User: The target is an MD-2-related lipid-recognition domain-containing protein from Phasmatodea.

Target sequence: MAVKSNANIKEGSELSAEVELVRKVIIDELKFNNCSPSPLEDLVQFNDVAVCTTDDGDLLISGSVRNEITLTTPIKASVSMKRKVLGLWVPVPCIKDFGSCDFDDLCTYAMPPEGRCVPLLEEHDIPCHCPIERGNFTLPAGQFRVPGTRWAGILAGNYKGTIKFSHLDQQLACYTATFTLD

Starting minibinder: HIDIPEALAVYEAKFNKLQILEQALEEAKKNNGSDSEEARKLERKIDKAIDEHEKFLEKAKKELAEDEARKRQ

Here is the predicted structure of the unmutated complex.
């Protein structure tokens, strides 16, 4: 990641002071649960999802997804997120794709926009461009480098949220998550 | 003694300020480029606002802990 604007938030002249303000965020205690009215009828099913941070500050992500249909544009996502502040759960507004954000079409977030997927996804035959074919896709254990951010001190805390996926007003999946950022 | 409703209102105002500044920074980057003077000025404002937000939270947490300690005696 560049110079720190960075992750989803981000920082300069490589000044010592600026570097000291930027640090990696650690994710702990992720719990990820289905919130659909009829989970067995979900068109997209996630299983065995785990996310943690290594001692070096990288993300370690694993899990699998089953798509019962081919997923085509638009794929909407709606995130509702709260964090605990002074003993109370408070909404987290959307800032640079973090927080309570609405995504009109996840297909536009493919990385890279065109061409081969990043090596980790390609290595495991995981598609990264729409249309996403039906099938089962598993990421056994993927390590992702995460740049530090100047927001780390503000973001530390306990979080809970809900993410809902849809296509043309049809719900694809609903999941809740709780986690701690350090 | 901390007034929790008041402290949460301050928290929300500080977070809204950060959100507005980030939106302005994104617009400045689109209009003037990522290395423009306008973008750099906004990044400095964001850094200051982050520092102020962190200091507010640390003070509020300390006051809450002190109030809770008094209630236990």
């Amino acid at each position: 990641m560049a110079v720190k604007s960075n992750a989803n938030i981000k920082e300069g002249s490589e000044l010592s002071a600026e570097v000291e303000l930027v640090r990696k965020v650690i994710i702990d205690e992720l719990k990820f649960n289905n919130c659909s009215p009829s989970p067995l009828e979900d068109l997209v099913q996630f299983n065995d999802v785990a996310v943690c941070t290594t001692d070096d500050g990288d993300l370690l992500i694993s899990g699998s997804v089953r798509n019962e249909i081919t997923l085509t544009t638009p794929i909407k996502a709606s995130v509702s997120m709260k964090r605990k502040v002074l003993g109370l759960w408070v909404p987290v507004p959307c800032i640079k794709d973090f927080g309570s954000c609405d995504f009109d079409d996840l297909c536009t977030y493919a990385m890279p926009p065109e061409g081969r997927c990043v090596p980790l996804l390609e290595e495991h035959d995981i598609p990264c461009h729409c249309p996403i074919e039906r099938g089962n896709f598993t990421l056994p254990a993927g390590q992702f480098r995460v740049p530090g951010t100047r927001w780390a001190g503000i973001l530390a805390g306990n979080y809970k949220g809900t993410i809902k996926f849809s296509h043309l007003d049809q719900q694809l999946a609903c999941y809740t998550a709780t986690f701690t950022l350090d | 003694h901390i007034d929790i409703p008041e402290a949460l209102a301050v928290y929300e105002a500080k977070f809204n300020k950060l959100q507005i500044l980030e939106q302005a920074l994104e617009e400045a980057k689109k209009n003037n480029g990522s290395d423009s003077e306008e973008a750099r000025k906004l990044e400095r404002k964001i850094d200051k606002a982050i520092d102020e937000h962190e200091k507010f939270l640390e003070k509020a947490k300390k006051e809450l802990a002190e109030d809770e300690a008094r209630k236990r005696q």

Expert: Every structure and outcome here is a computed prediction, and none has been confirmed by experiment.

User: What does L8->V/E43->D/I46->V/D51->L do to the binder?

Expert: The model finds this candidate more likely to bind, so it becomes the parent sequence. On the binder's second helix, D43 gains a salt bridge and a backbone hydrogen bond with target R150, which E43 only grazed. V46 settles against the same arginine, and L51 meets target E18, where D51 had no steady partner. On the first helix, V8 loosens contact with target V85 and L88. The gains around R150 may outweigh that, though no swap is isolated.

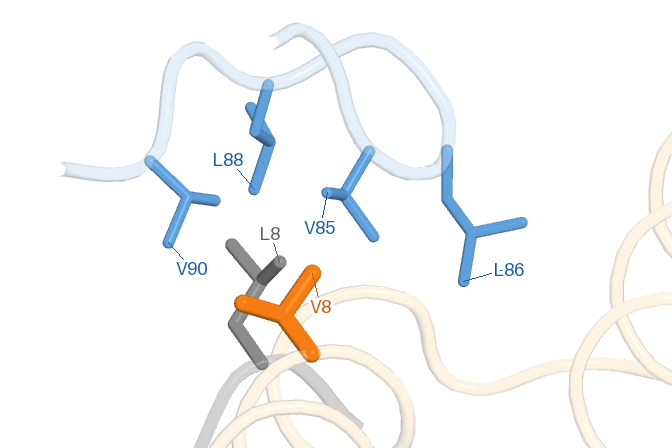
Binder L8->V near target V85, L86, L88 and V90, with the old side chain gray, the new one orange and target residues blue. The close-ups each come from a single predicted structure, whose polar contacts are dashed; the description keeps to bonds found in a majority of the models.

User: What about V8->P/D43->F?

Expert: Predicted binding becomes far less likely, and the model cannot place the binder reliably. Proline may disrupt the first helix, while phenylalanine cannot keep the salt bridge to target R150.

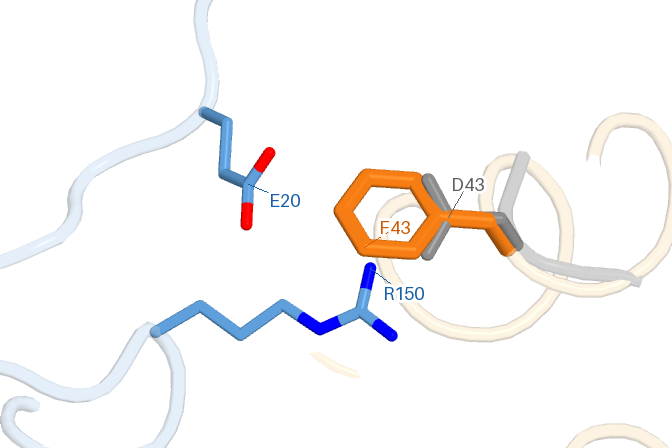
Binder D43->F overlaid on the parent's pose, near target E20 and R150.

User: How does E26->Q/D43->Y fare?

Expert: It is about as likely to bind, by the model, and the parent sequence stays. Binder Q26 still rests against target K96, and Y43 lies against target R150 with the backbone hydrogen bond intact. Both salt bridges disappear, so packing may substitute for them. This tolerance of an aromatic at 43 makes proline the likelier culprit in the previous candidate.

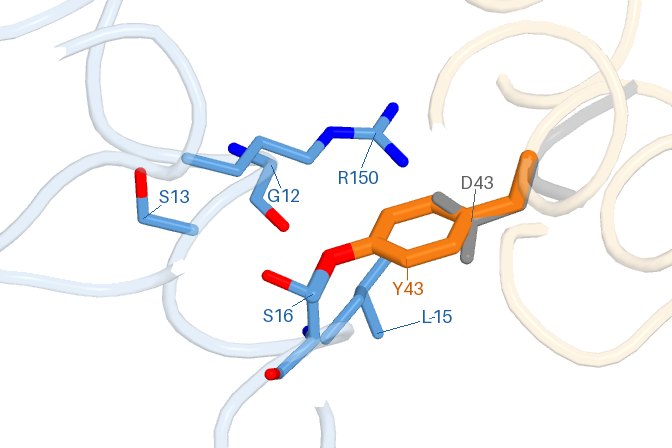
Binder D43->Y near target S13, L15, S16 and R150.

User: And I4->T/D47->E?

Expert: The model rates it less likely to bind. Binder D47 paired with target R150 and touched E20, whereas the longer E47 contacts target V19 instead. T4 keeps target L88 and adds L86, but brings a hydroxyl to these leucines. Either change could be costly.

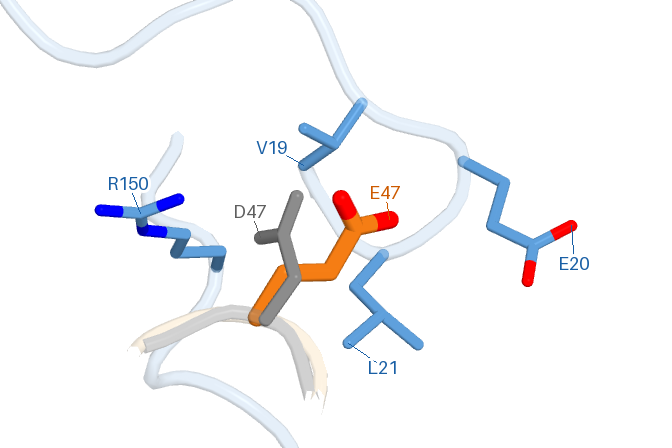
Binder D47->E near target V19, E20, L21 and R150.

User: What happens with A7->L/Y11->N/H53->Y?

Expert: Its modelled chance of binding falls. Binder N11 still touches target V85 but loses the tyrosine's hydrogen bond to target R83. Y53 takes up a bond to R83 while staying against target I154, and L7 reaches target L86 better than alanine did. These gains may not make up for the missing ring at 11.

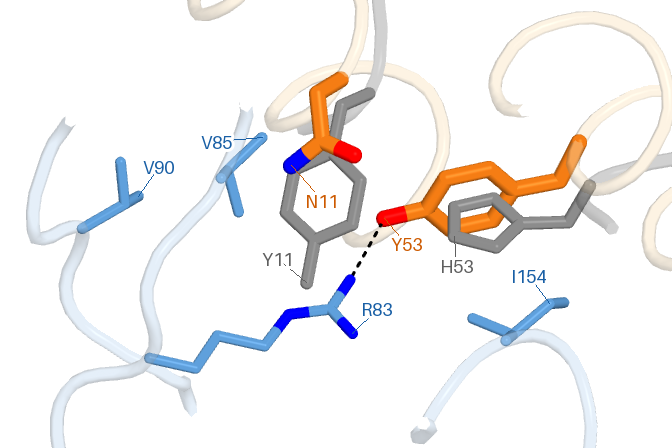
Binder Y11->N/H53->Y near target R83, V85 and I154.

User: What comes of A7->V/Y11->K/L18->Y/E54->F?

Expert: By the model, binding is much less likely, and no dependable pose emerges. Binder K11 would put a positive charge near target R83, and Y18 might crowd target W151, which leucine rested against. Positions 7 and 54 had only glancing contacts. The cause remains uncertain.

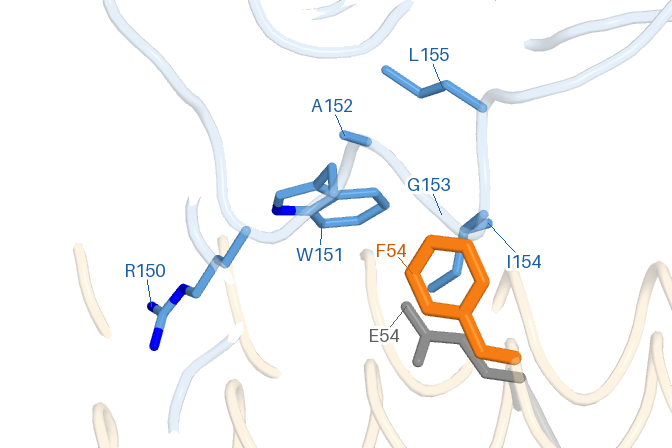
Binder E54->F overlaid on the parent's pose, near target R150, G153 and I154.

User: How about E26->R/L51->Y/L64->I?

Expert: This one is predicted to be less likely to bind. Binder R26 has no lasting contact, whereas glutamate formed a salt bridge with target K96. Since neutral glutamine was tolerated, repulsion may matter more than the lost bridge. Y51 adds target A17 to its E18 contact, and I64 stays on target L86.

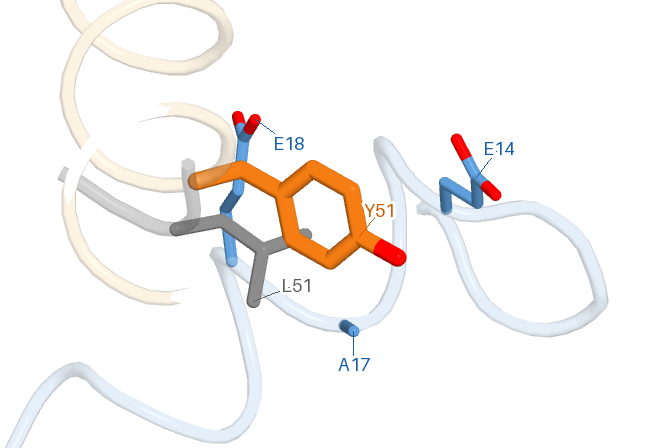
Binder L51->Y near target E14, A17 and E18.

User: What does E26->D/D47->E/E54->D/K61->E give?

Expert: The predicted likelihood of binding barely moves, so the parent sequence stands. Binder D26 keeps the bridge to target K96, while D54 and E61 make closer contact with target G153 and L86, respectively. E47 again gives up target R150, this time approaching the like charge of target E18, and binder Y11 loses its bond to target R83. Gains and losses may cancel.

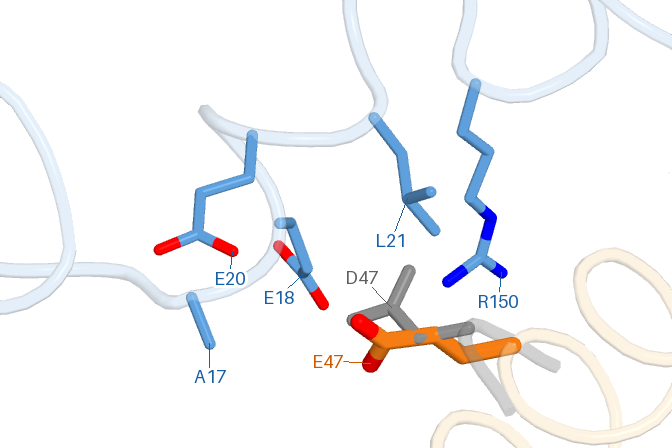
Binder D47->E near target E18, E20, L21 and R150.

User: And E26->Y/D43->E/I50->D?

Expert: Binding is far less likely in the model, which finds no convincing arrangement. Binder I50 sat against target R150 and I154, and aspartate would plausibly bury a charge in that largely nonpolar contact. Y26 also forfeits the bridge to target K96, and E43 restores a residue that originally only grazed R150.

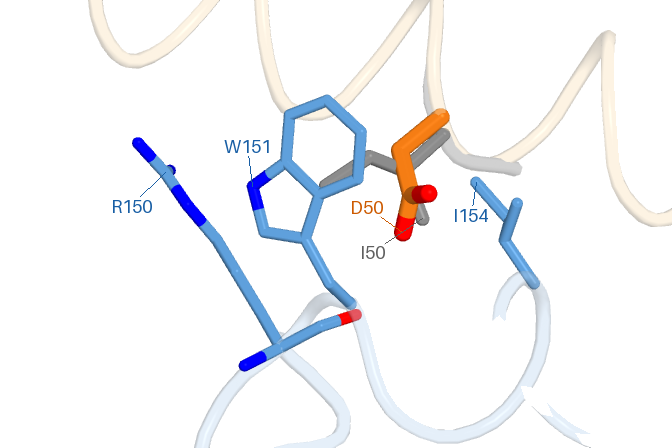
Binder I50->D overlaid on the parent's pose, near target R150, W151 and I154.

User: What is the effect of L51->F/E54->D?

Expert: The model sees no real change in the chance of binding, and neither swap is kept. Binder F51 touches target E18 as leucine did. D54 moves against target I154 but also near the negative charge of target E20. Binder Y11 again loses its bond to target R83, suggesting that bond is dispensable.

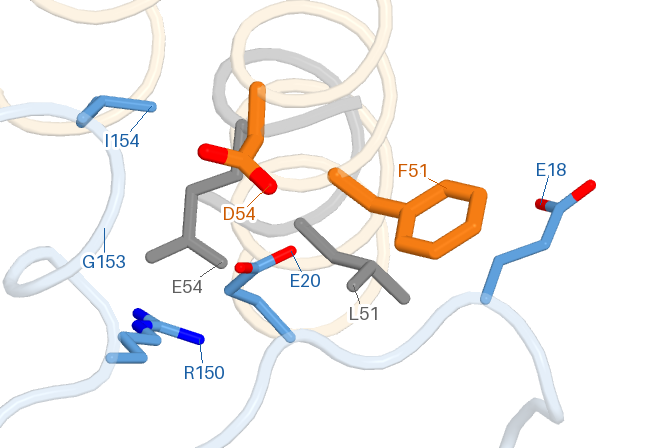
Binder L51->F/E54->D near target E18, E20 and I154.

User: What about A7->S/E22->D/E26->K/I50->F?

Expert: The modelled likelihood of binding drops sharply. The binder shifts, with F50 against target W151, I154 and L155 but off R150, and binder F15 and L18 both lose W151. The shorter D22 lacks glutamate's salt bridges to target K96 and R150, and K26 also loses K96. S7, like alanine, only brushes target L86. Extra bulk at 50 and the broken charge pairs may both contribute.

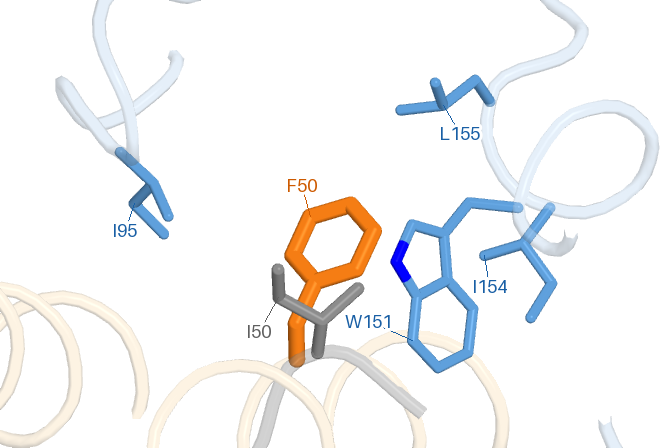
Binder I50->F near target I95, W151, I154 and L155.

User: How does E12->L/F15->A/V46->A do?

Expert: It comes out less likely to bind, by the model. The ring of binder F15 spanned target P93, I95, W151 and I154, while alanine only skims the first two. A46 likewise pulls back from target R150, and L12 simply preserves the contact with target V90. Lost nonpolar packing is the likely cost.

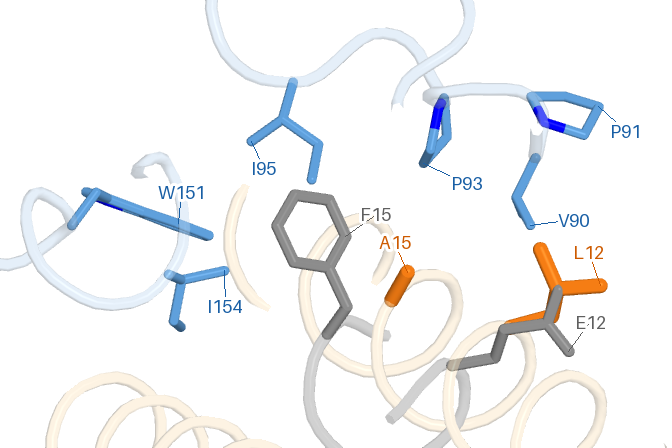
Binder E12->L/F15->A near target V90, P93, I95, W151 and I154.

User: And A7->M/Y11->F/Q19->M?

Expert: The model makes binding less likely. Binder M7 still hardly reaches target L86, and M19 covers target P93 and I95 as glutamine did. F11 lies against target R83 and V85 without the hydrogen bond, but earlier candidates lost that bond without penalty. The contacts do not clearly explain this decline.

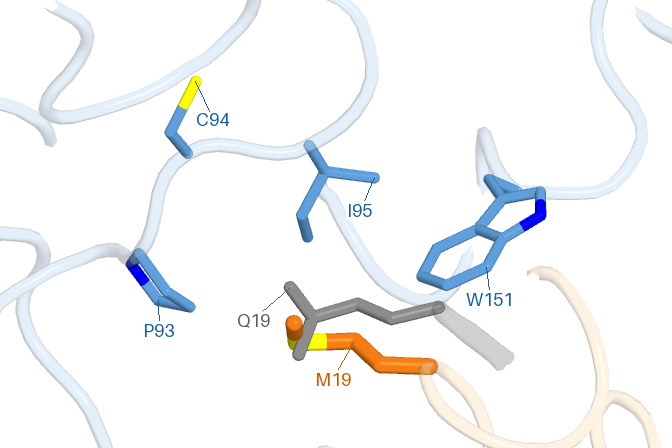
Binder Q19->M near target P93, C94, I95 and W151.

User: What happens with E12->F/L51->P/E54->S/A60->N?

Expert: This candidate is much less likely to bind, according to the model. Binder P51 loses leucine's contact with target E18, and a proline inside the second helix could distort it right beside I50. F12 and N60 retain target V90 and L86, respectively, and position 54 still makes only faint contact.

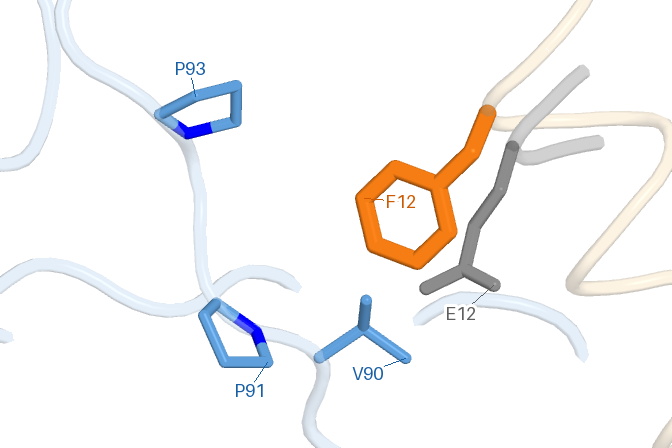
Binder E12->F near target V90, P91 and P93.

User: What does I50->W/L51->Y do?

Expert: Its predicted chance of binding falls steeply. Binder W50 touches target W151 and I154 but leaves R150, and Y51 loses target E18. The pose shifts, binder F15 and E22 lose their packing against W151, and D43 loses its backbone bond to R150. As with phenylalanine, a large ring at 50 may displace the binder, though Y51 also appeared in an earlier candidate that fell short of its parent.

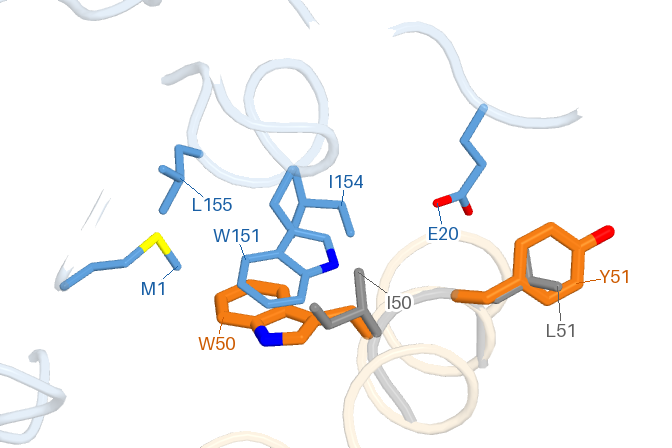
Binder I50->W/L51->Y near target E20, W151, I154 and L155.

User: How about I4->V/L18->A/D47->N?

Expert: By the model it is more likely to bind, and all three swaps enter the parent sequence. Binder N47 replaces the salt bridge to target R150 with a hydrogen bond, and a neutral amide may sit more easily near acidic target E18 and E20. A18 still contacts target W151, perhaps leaving room for the hydrogen bond binder E22 now makes to that tryptophan. V4 touches target L86 as well as L88.

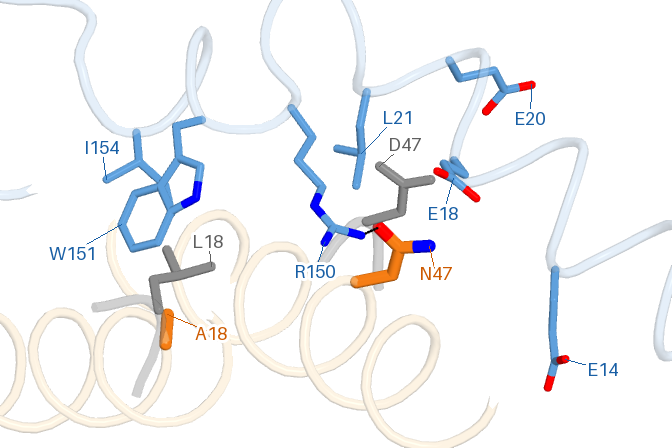
Binder L18->A/D47->N near target E18, E20, R150 and W151.

User: And A18->L/L64->I?

Expert: Binding becomes less likely in the prediction, so the parent sequence is unchanged. With leucine back against target W151, binder E22 trades its hydrogen bond to that residue for packing, which supports a small side chain at 18. I64 keeps target L86, but both candidates carrying it fare worse, so it may share the blame.

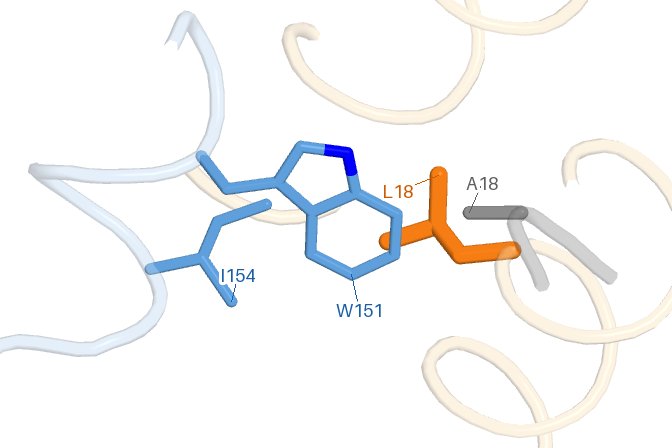
Binder A18->L near target W151 and I154.

User: What comes of L57->M/K61->R?

Expert: The model judges it more likely to bind, and it becomes the parent sequence. Binder M57 lies against target L86, which leucine only brushed, while R61 stays as peripheral as lysine was. Methionine's longer, flexible chain plausibly explains the gain, although it is not tried alone.

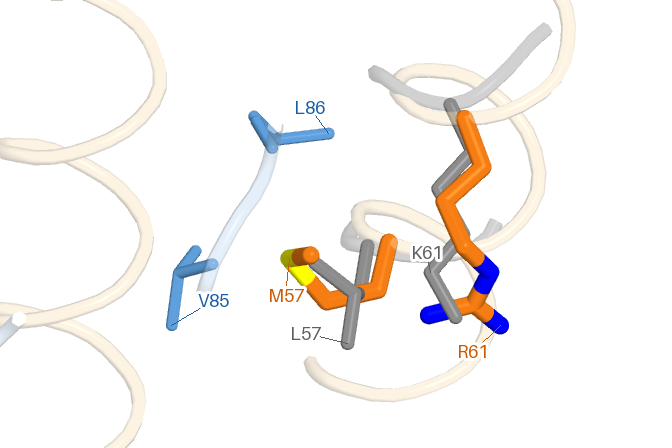
Binder L57->M/K61->R near target V85 and L86.

User: Which design is best overall?

Expert: That last candidate, which the model finds far more likely to bind than the start. Relative to the starting sequence, it carries I4->V/L8->V/L18->A/E43->D/I46->V/D47->N/D51->L/L57->M/K61->R.

Final sequence: HIDVPEAVAVYEAKFNKAQILEQALEEAKKNNGSDSEEARKLDRKVNKAILEHEKFMEKARKELAEDEARKRQ

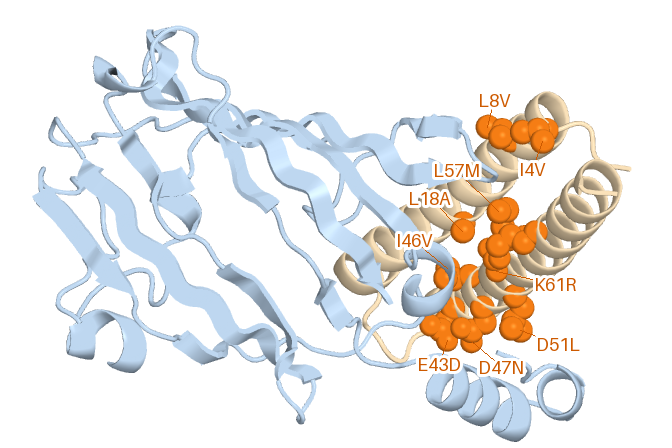
The final complex, with the target pale blue, the binder pale orange and side chains that differ from the start as orange spheres.

User: What does this target want from a binder?

Expert: The predictions favor a nonpolar core around target W151 and I154: an aromatic at binder position 15, a medium aliphatic at 50 and probably a small residue at 18. Around it, they favor binder E22 pairing with target K96 and R150, an acidic or neutral polar residue at 26, and D43, V46 and N47 gathered around R150. Toward the edges, binder V4 and Y11 cover target L88 and V85, L51 meets target V3 and L21, and M57, A60 and L64 gather on target L86.

Since swaps come in groups, the cautions are inferences. The predictions disfavor prolines within the binder's helices, a charge or large ring at 50, positive residues at 26, and giving up F15 or Y11.